The target is an HTH gntR-type domain-containing protein from Erysipelotrichaceae, possibly just one domain of it.

Target sequence: MDFQFNNEQPIWLQIAAAIEQAIYTEEFEAGQKLPSVREIALLSRTNPNTVSKALIELEHKGLIETRRTAGKFVSSDLKKQRENRTMKAKQNAYSYLEAQKALGLDDKEAINLIESIIHDTNTND

Starting nanobody, numbered sequentially along its chain: QVQLVESGGGSVQAGGSLRLSCAASGNTSNIKTVGWFRQAPGKEREGVAALIILIAKLYYADSVKGRFTVSLDNAKNTVYLQMNSLKPEDTALYYCAAADRLVFLKILGPSDFDYWGQGTQVTVSA

Predicted starting complex, target first:
């Protein structure tokens, strides 16, 4: 899922989603120390409180953890990370199916559409 | 539309330092990833360093880790590449690149970037 900085979403949510995506893609590895609130706020030109709100949300989701005096770290709980990724993927699938129903496609037609798109994308040279 | 202009290239002896600048102009508010690429004669363009701005995530190619540093001056809309301990192998045309989206590759790919500068030459003599 790609986010745009000036989309309609609040900035704290955009920061949270970007870190979450970086965790799922292993740009931030399990157990890795995150950049500080101050570093993120400086580079992104956002209020430190906004960055803190994003990190609090990620900690609530179990994606990151605070280690006293050492900072914030990507959770080392790989099972939890895979569960969170799976739950997000299911949410995306449900959203897709609902969007196609709104256009009059049933589930079979929606699945066939995905298969058609993949076939076109994977068409050999 | 975003325009990127590199500067700061030149010739230097091995062990020397150079600082490249990339001034961004135009509709820069949507830029989420900035990066530096280089292309040596007869070689493919390769990623050198990148910054995912929103989350302060830095990436460096193994060949430049510890020697190169990326930084951003938001007030000047300028990305810098500080290159220390330069080697003849660092000789290349250096490009600044930017993307309107997060680029989450462990290895930078040119196809993931939307905007490119014209490049600035860096030559490191033995």
């Amino acid at each position: 899922m790609d986010f745009q900085f000036n989309n309609e979403q609040p900035i704290w949510l955009q920061i949270a989603a970007a870190i979450e995506q970086a965790i799922y893609t292993e740009e931030f590895e399990a157990g890795q120390k995150l950049p500080s609130v101050r570093e993120i706020a400086l580079l992104s030109r956002t209020n430190p409180n906004t960055v803190s709100k994003a990190l609090i949300e990620l900690e609530h989701k179990g994606l990151i953890e605070t280690r006293r005096t050492a900072g914030k770290f990507v959770s080392s709980d790989l099972k939890k990370q895979r569960e969170n990724r799976t739950m997000k993927a299911k949410q995306n699938a449900y959203s897709y199916l609902e969007a196609q129903k709104a256009l009059g496609l049933d589930d079979k037609e929606a699945i066939n559409l995905i298969e058609s798109i993949i076939h076109d994308t994977n068409t050999n040279d | 539309q975003v325009q990127l202009v590199e500067s700061g290239g030149g010739s230097v002896q091995a062990g020397g330092s150079l600082r490249l600048s990339c001034a961004a102009s135009g509709n820069t508010s949507n830029i989420k990833t900035v990066g530096w690429f280089r292309q040596a004669p007869g070689k493919e363009r390769e990623g050198v360093a990148a910054l995912i701005i929103l989350i302060a995530k830095l990436y460096y190619a193994d060949s430049v880790k510890g020697r190169f540093t990326v930084s951003l001056d938001n007030a000047k809309n300028t990305v810098y590449l500080q290159m220390n301990s330069l080697k003849p192998e660092d000789t290349a045309l250096y490009y600044c690149a930017a993307a309107d989206r997060l680029v989450f590759l462990k290895i930078l790919g040119p196809s993931d970037f939307d905007y490119w500068g014209q490049g600035t030459q860096v030559t490191v003599s033995a």

All structures and changes in binding described here are computed predictions, not laboratory measurements.

Q: In the starting binder, L102 of CDR3 rests against target A18. What does the mutation L102N do?

A: The candidate is predicted to bind better and becomes the best design so far. N102 only grazes A18, so the contacts do not explain the gain. A polar residue may simply suit this spot.

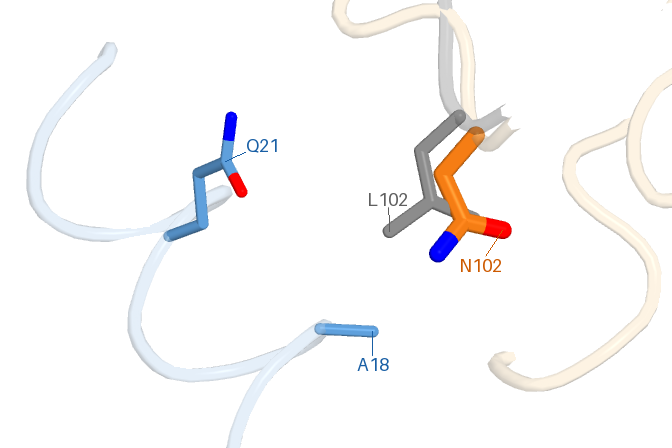
L102N beside target A18 and Q21, with the old side chain in gray, the new one in orange and target residues in blue. In every panel, a dashed line is a polar contact in that particular model; only those that persist from model to model count as bonds in the text.

Q: Binder K57, in CDR2, lies against target E27 and F28 and hydrogen-bonds to the E27 backbone. How does K57L fare?

A: The modelled interaction gets stronger, and the mutation is kept. L57 gives up the hydrogen bond but stays against both residues, while binder I53 gains contact with target L43. Leucine probably offers the F28 ring a nonpolar partner without the cost of partly burying a charge.

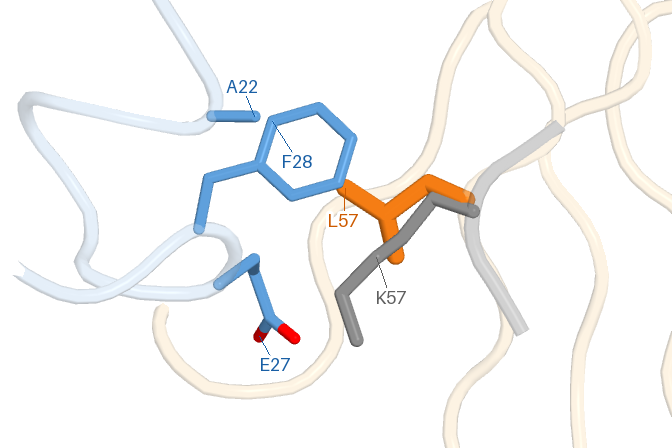
K57L with target A22, E27 and F28.

Q: Binder V103, in CDR3, has no consistent contact with the target. What follows from V103M?

A: This candidate is less likely to bind, by the model, and is set aside. M103 just brushes target E27. Binder L54 gains target F5, but binder L51, I55 and A56 lose target L43, I15 and I40, respectively. The cost may lie in that disturbed CDR2 packing.

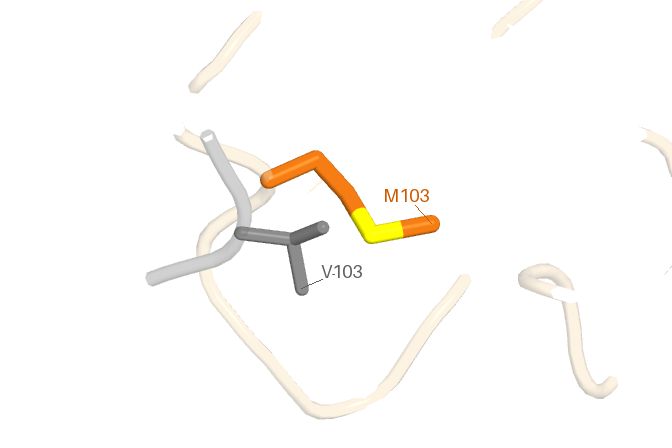
V103M, with no target residue near enough to be drawn.

Q: Binder L57 sits against target E27 and F28. What happens with L57W?

A: Predicted binding is worse, so leucine stays. W57 keeps both contacts, hydrogen-bonds to E27 and reaches target Q32, while binder A56 picks up target E39 and L43. These added contacts do not account for the decline, though the large indole ring may be awkward to accommodate.

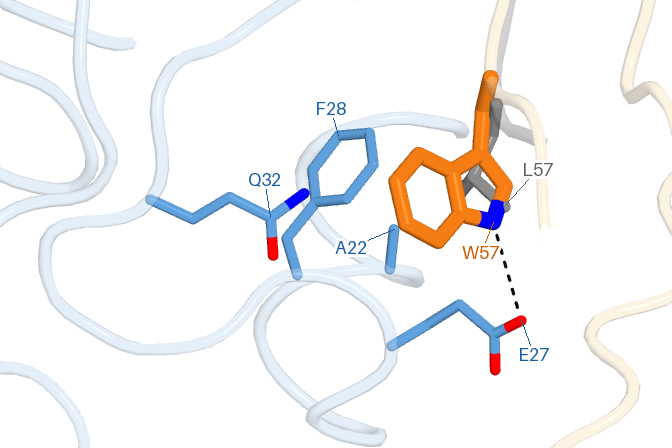
L57W with target A22, E27, F28 and Q32.

Q: The ring of binder F104, in CDR3, lies on target Q21, A22 and E27. What is the effect of F104R?

A: The modelled interaction is about as strong as before, and the best design so far keeps F104. R104 makes only glancing contact with target T25 and E27, forming no salt bridge. Losing the ring's packing at so little cost suggests that it contributes little here.

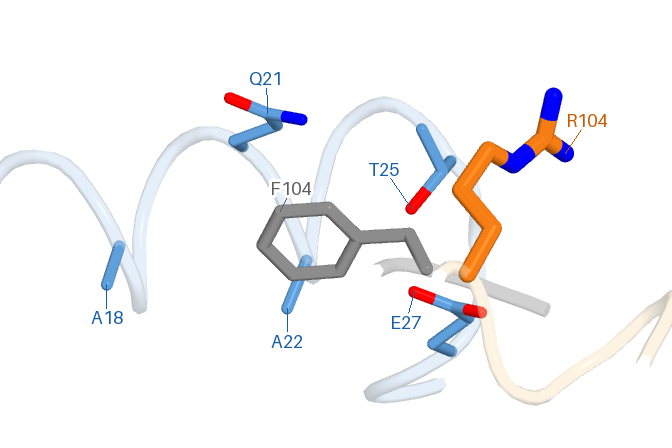
F104R with target A18, Q21, A22, T25 and E27.

Q: Binder L51, in CDR2, touches target L43. How does L51W compare with the best design so far?

A: It is predicted to bind far worse and is dropped. W51 meets target F3 instead. Although binder A56 gains L43, binder I53 and L72 lose it, and binder N74 loses its hydrogen bond to the L43 backbone. Tryptophan's bulk appears to break up the cluster around this target leucine.

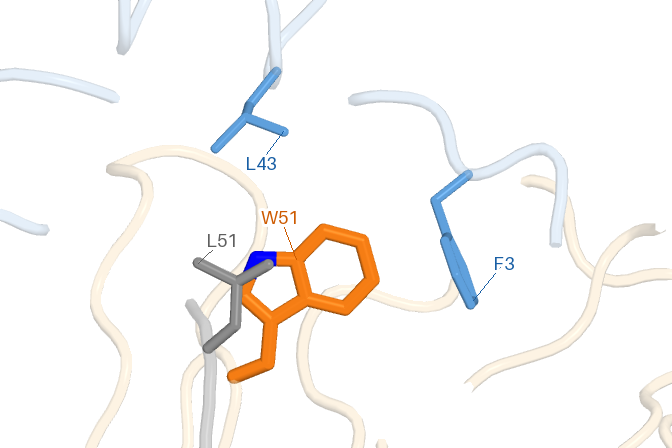
L51W with target F3 and L43.

Q: Binder I55, in CDR2, nestles among target I15, A18, I19 and F28. What does I55Y do?

A: By the model, the candidate is far less likely to bind, and I55 remains. No reliable placement on the target emerges, so new contacts cannot be described. The nonpolar pocket probably has little room for a tyrosine ring and its polar hydroxyl.

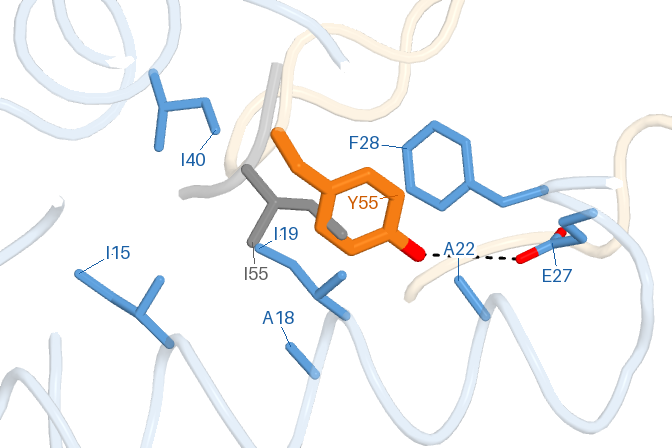
I55Y among target I15, A18, I19, A22, E27, F28 and I40.

Q: Binder Y59, in CDR2, only skims target E27. What comes of Y59F?

A: Predicted binding is essentially unchanged, and the mutation is not carried forward. F59 skims E27 just as tyrosine does, which suggests that the hydroxyl does little at this edge of the interface.

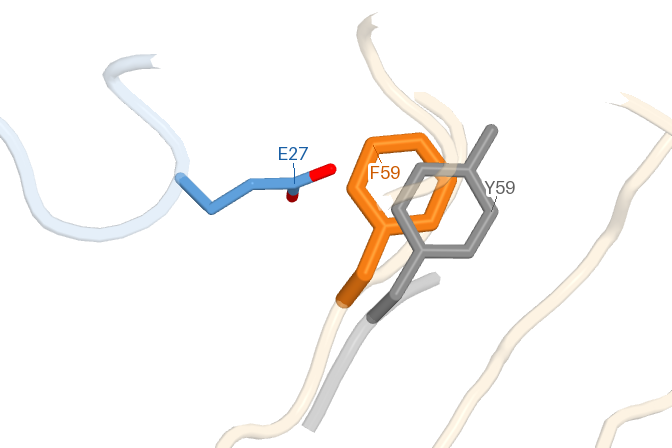
Y59F with target E27.

Q: Binder L54, in CDR2, leans on Q14 and I15 in a target helix. How does L54F fare?

A: The modelled interaction gets weaker, so L54 is retained. F54 touches target F3, F5, I15, A18 and S44. Binder A24 and I31 also meet target M1, and binder S29 forms a backbone hydrogen bond with target Q4. However, binder L51, I55 and A56 lose target L43, F28 and I40, respectively. The larger ring seems to win its contacts at its neighbours' expense.

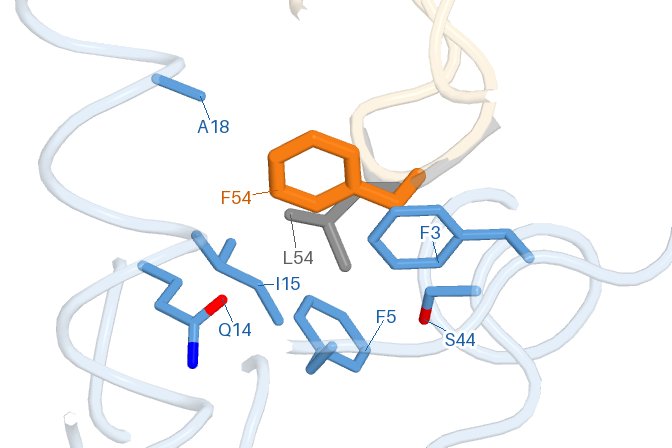
L54F with target F3, F5, Q14, I15, A18 and S44.

Q: Binder I52 in CDR2 and V103 in CDR3 have no lasting target contacts, while F104 lies on target Q21, A22 and E27. What happens with I52L+V103M+F104H?

A: The candidate is more likely to bind, by the model, and all three mutations enter the best design so far. L52 settles against target F3, and M103 lightly touches target M1, D2, F3 and E27. H104 contacts target M1, F3, T25 and E27, hydrogen-bonds to E27 and pairs backbone to backbone with M1. Elsewhere, binder R101 forms a salt bridge with target D2, and binder N74 hydrogen-bonds to the backbone of target L42.

The gain plausibly comes from engaging the target's N-terminal segment, but no single mutation can be credited. V103M alone weakens predicted binding, so it either behaves differently in this company or is outweighed.

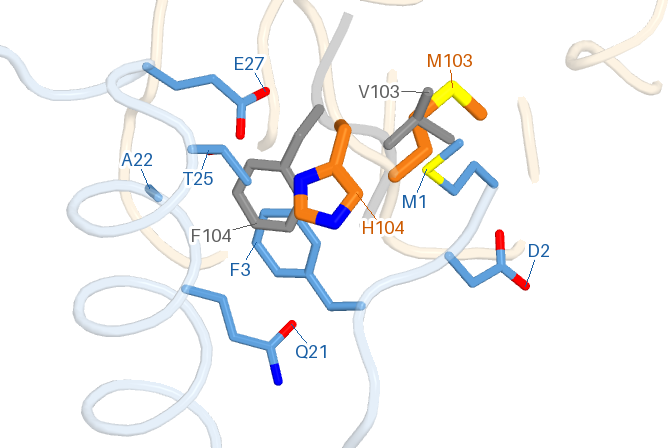
F104H and V103M with target M1, D2, F3, Q21, A22, T25 and E27.

Q: Binder I53, in CDR2, makes a nonpolar contact with target L43. What is the effect of I53R?

A: Predicted binding improves, and R53 is carried forward. It hydrogen-bonds to the backbone of target L43, and its own backbone pairs with that of target S44. Binder L54 gains target F5, binder H104 gains target D2, and binder N102 forms a backbone hydrogen bond with target F3. Binder N74 loses its bond to L43 and its contact with target R45.

Backbone carbonyls at the end of a helix are good partners for arginine, which may outweigh the like charge of nearby R45.

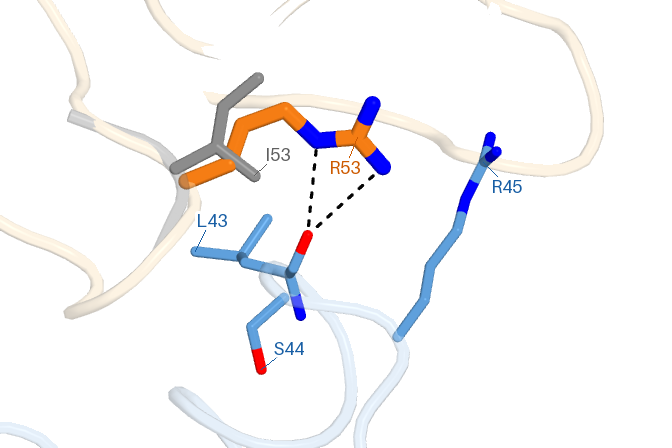
I53R with target L43, S44 and R45.

Q: Binder L54 now lies against target F5 and I15. What does L54K do?

A: The candidate is predicted to bind far worse and is discarded. The model finds no trustworthy arrangement of the complex. A likely reason is that lysine brings a charge between two nonpolar side chains. Taken with L54F, this suggests that the site prefers a hydrophobic residue of moderate size.

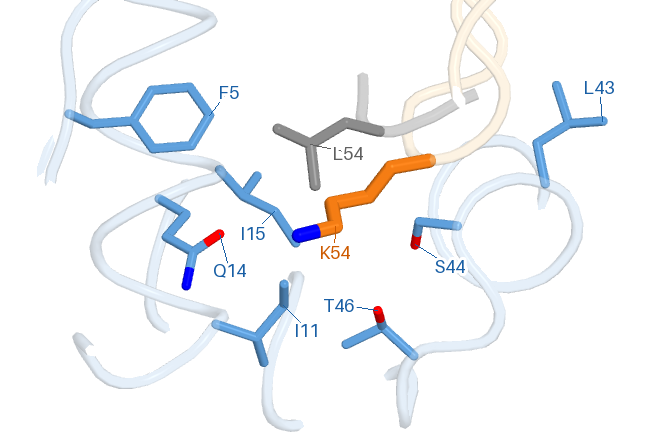
L54K, overlaid on the earlier design's pose, with target F5, I11, Q14, I15, L43, S44 and T46.

Q: Binder L105, in CDR3, hydrogen-bonds to target E27 through its own backbone. What follows from L105F?

A: The modelled interaction weakens, and leucine is kept. F105 preserves the hydrogen bond, but the binder shifts on the target. Binder L52 leaves target F3, and binder R53 loses its bond with target S44 and moves away from target R45. Binder S29 instead meets target D2 and Q4, and binder I31 meets target M1. The side chain at 105 may help position the loops even though its backbone makes the contact.

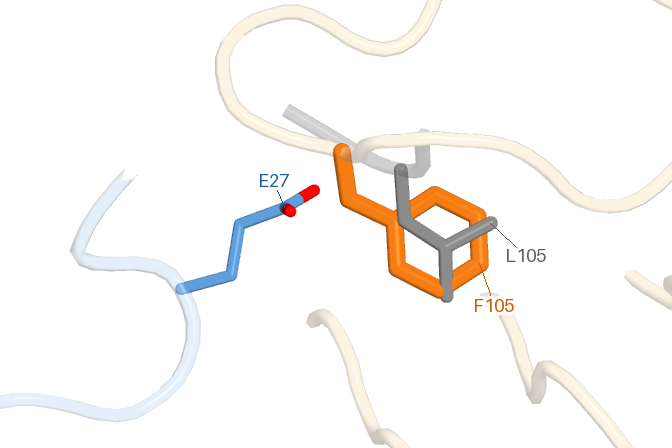
L105F with target E27.

Q: With binder L105 still bonded through its backbone to the acidic target E27, how does L105K fare?

A: The model rates this candidate less likely to bind, so the best design so far stands. K105 keeps the backbone bond but forms no salt bridge. The binder shifts, with the same gains and losses described for L105F. Such similar effects from unlike side chains suggest that the loss of leucine's shape is what matters.

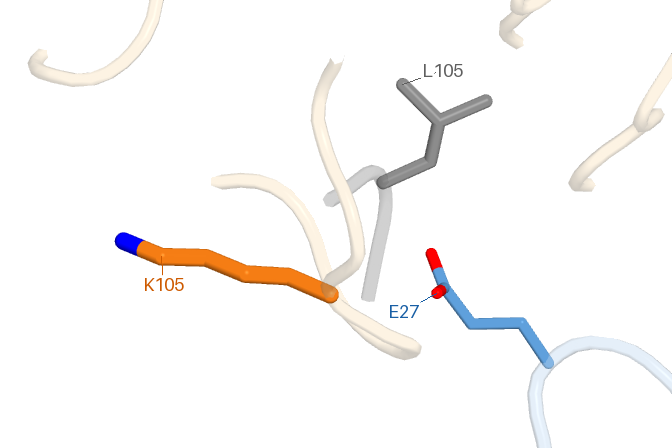
L105K with target E27.

Q: Binder L52 rests on the ring of target F3. What happens with L52T?

A: Predicted binding is far worse, and L52 stays. The complex has no dependable pose from which to read contacts. Threonine is shorter and more polar, and probably cannot give F3 the nonpolar surface that leucine provides.

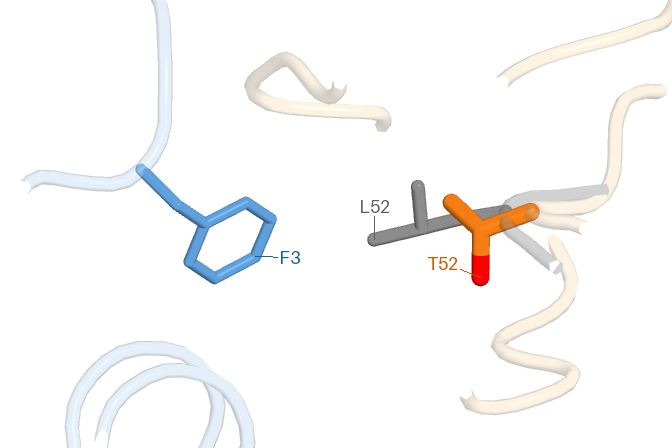
L52T, overlaid on the earlier design's pose, with target F3.

Q: Binder L57 continues to touch target E27 and F28. What is the effect of L57H?

A: The modelled interaction gets far weaker, and the mutation is rejected. H57 keeps both contacts and hydrogen-bonds to E27. Binder L54, N74 and K106 gain target Q14, R45 and E26, respectively. However, binder L54 and N102 lose target F5, and binder H104 loses its backbone bond with target M1.

Lysine, tryptophan and histidine all hydrogen-bond to E27 from this position, yet each trails leucine in the predictions. A compact nonpolar fit seems to count for more.

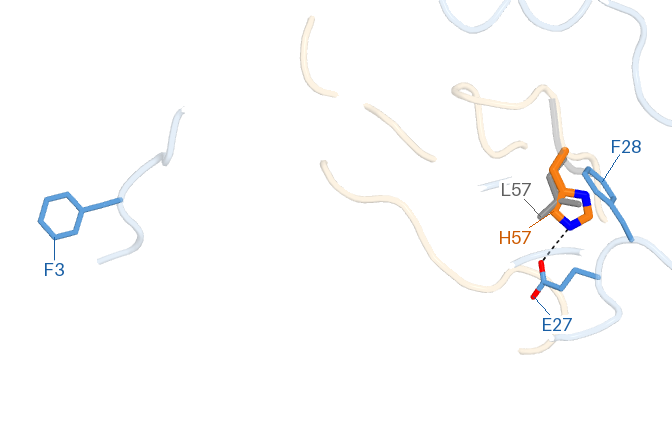
L57H with target F3, E27 and F28.

Q: Binder I55 still sits among target I15, A18, I19 and F28. What comes of I55V?

A: This candidate is far less likely to bind, by the model, so isoleucine is retained. V55 touches the same residues, but binder L52, L54 and R101 lose their packing against target F3, F5 and D2, respectively. L54 gains target Q14, and binder N74 engages target R45. Valine, one carbon smaller, may fill the pocket less snugly and seat the loop differently, though its own contacts do not explain so large a drop.

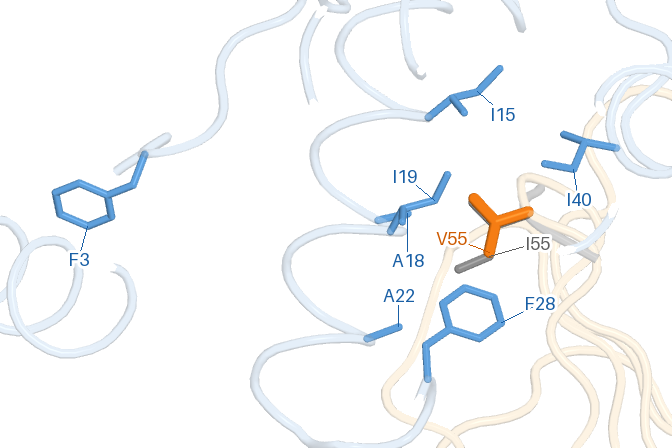
I55V with target F3, I15, A18, I19, A22, F28 and I40.

The best design overall carries I52L+I53R+K57L+L102N+V103M+F104H. It is predicted to bind far better than the starting nanobody, and its interface is modelled with confidence.

Final sequence: QVQLVESGGGSVQAGGSLRLSCAASGNTSNIKTVGWFRQAPGKEREGVAALLRLIALLYYADSVKGRFTVSLDNAKNTVYLQMNSLKPEDTALYYCAAADRNMHLKILGPSDFDYWGQGTQVTVSA

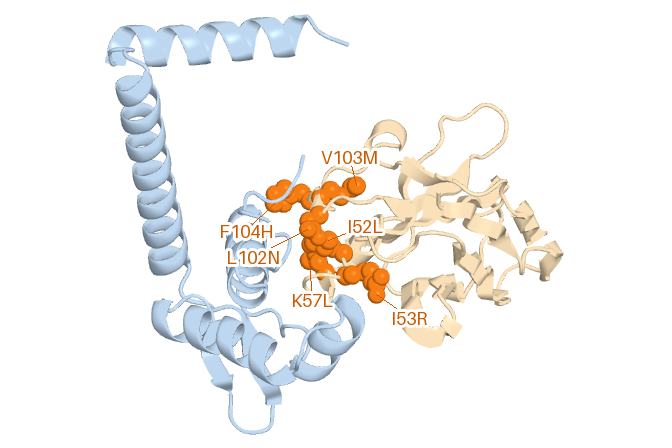
The whole final complex, with the target in pale blue, the binder in pale orange and side chains that differ from the start as orange spheres.

Against this target, the predictions favor a closely fitted aliphatic core in CDR2. Binder position 55 suits isoleucine, set among target I15, A18, I19 and F28. Leucines suit binder positions 51, 52, 54 and 57, where they meet target L43, F3, the F5 and I15 pair, and F28, respectively. Beside this core, arginine is favored at binder position 53, bonding to the target backbone at L43 and S44.

In CDR3, the predictions favor polar residues that hold the target's N-terminus: binder R101 pairs with target D2, while binder N102 and H104 make backbone bonds with target F3 and M1. H104 and M103 are supported only in combination with L52. Leucine is preferred at binder position 105, whose backbone bonds to target E27.

The changes to avoid, by the model, are bulky aromatics at binder positions 51, 54, 55, 57 and 105, lysine at 54, 57 or 105, threonine at 52, histidine at 57 and even the small step to valine at 55. Extra contacts at one position tend not to improve predicted binding when they unseat the surrounding core or loosen the hold on the target's N-terminus.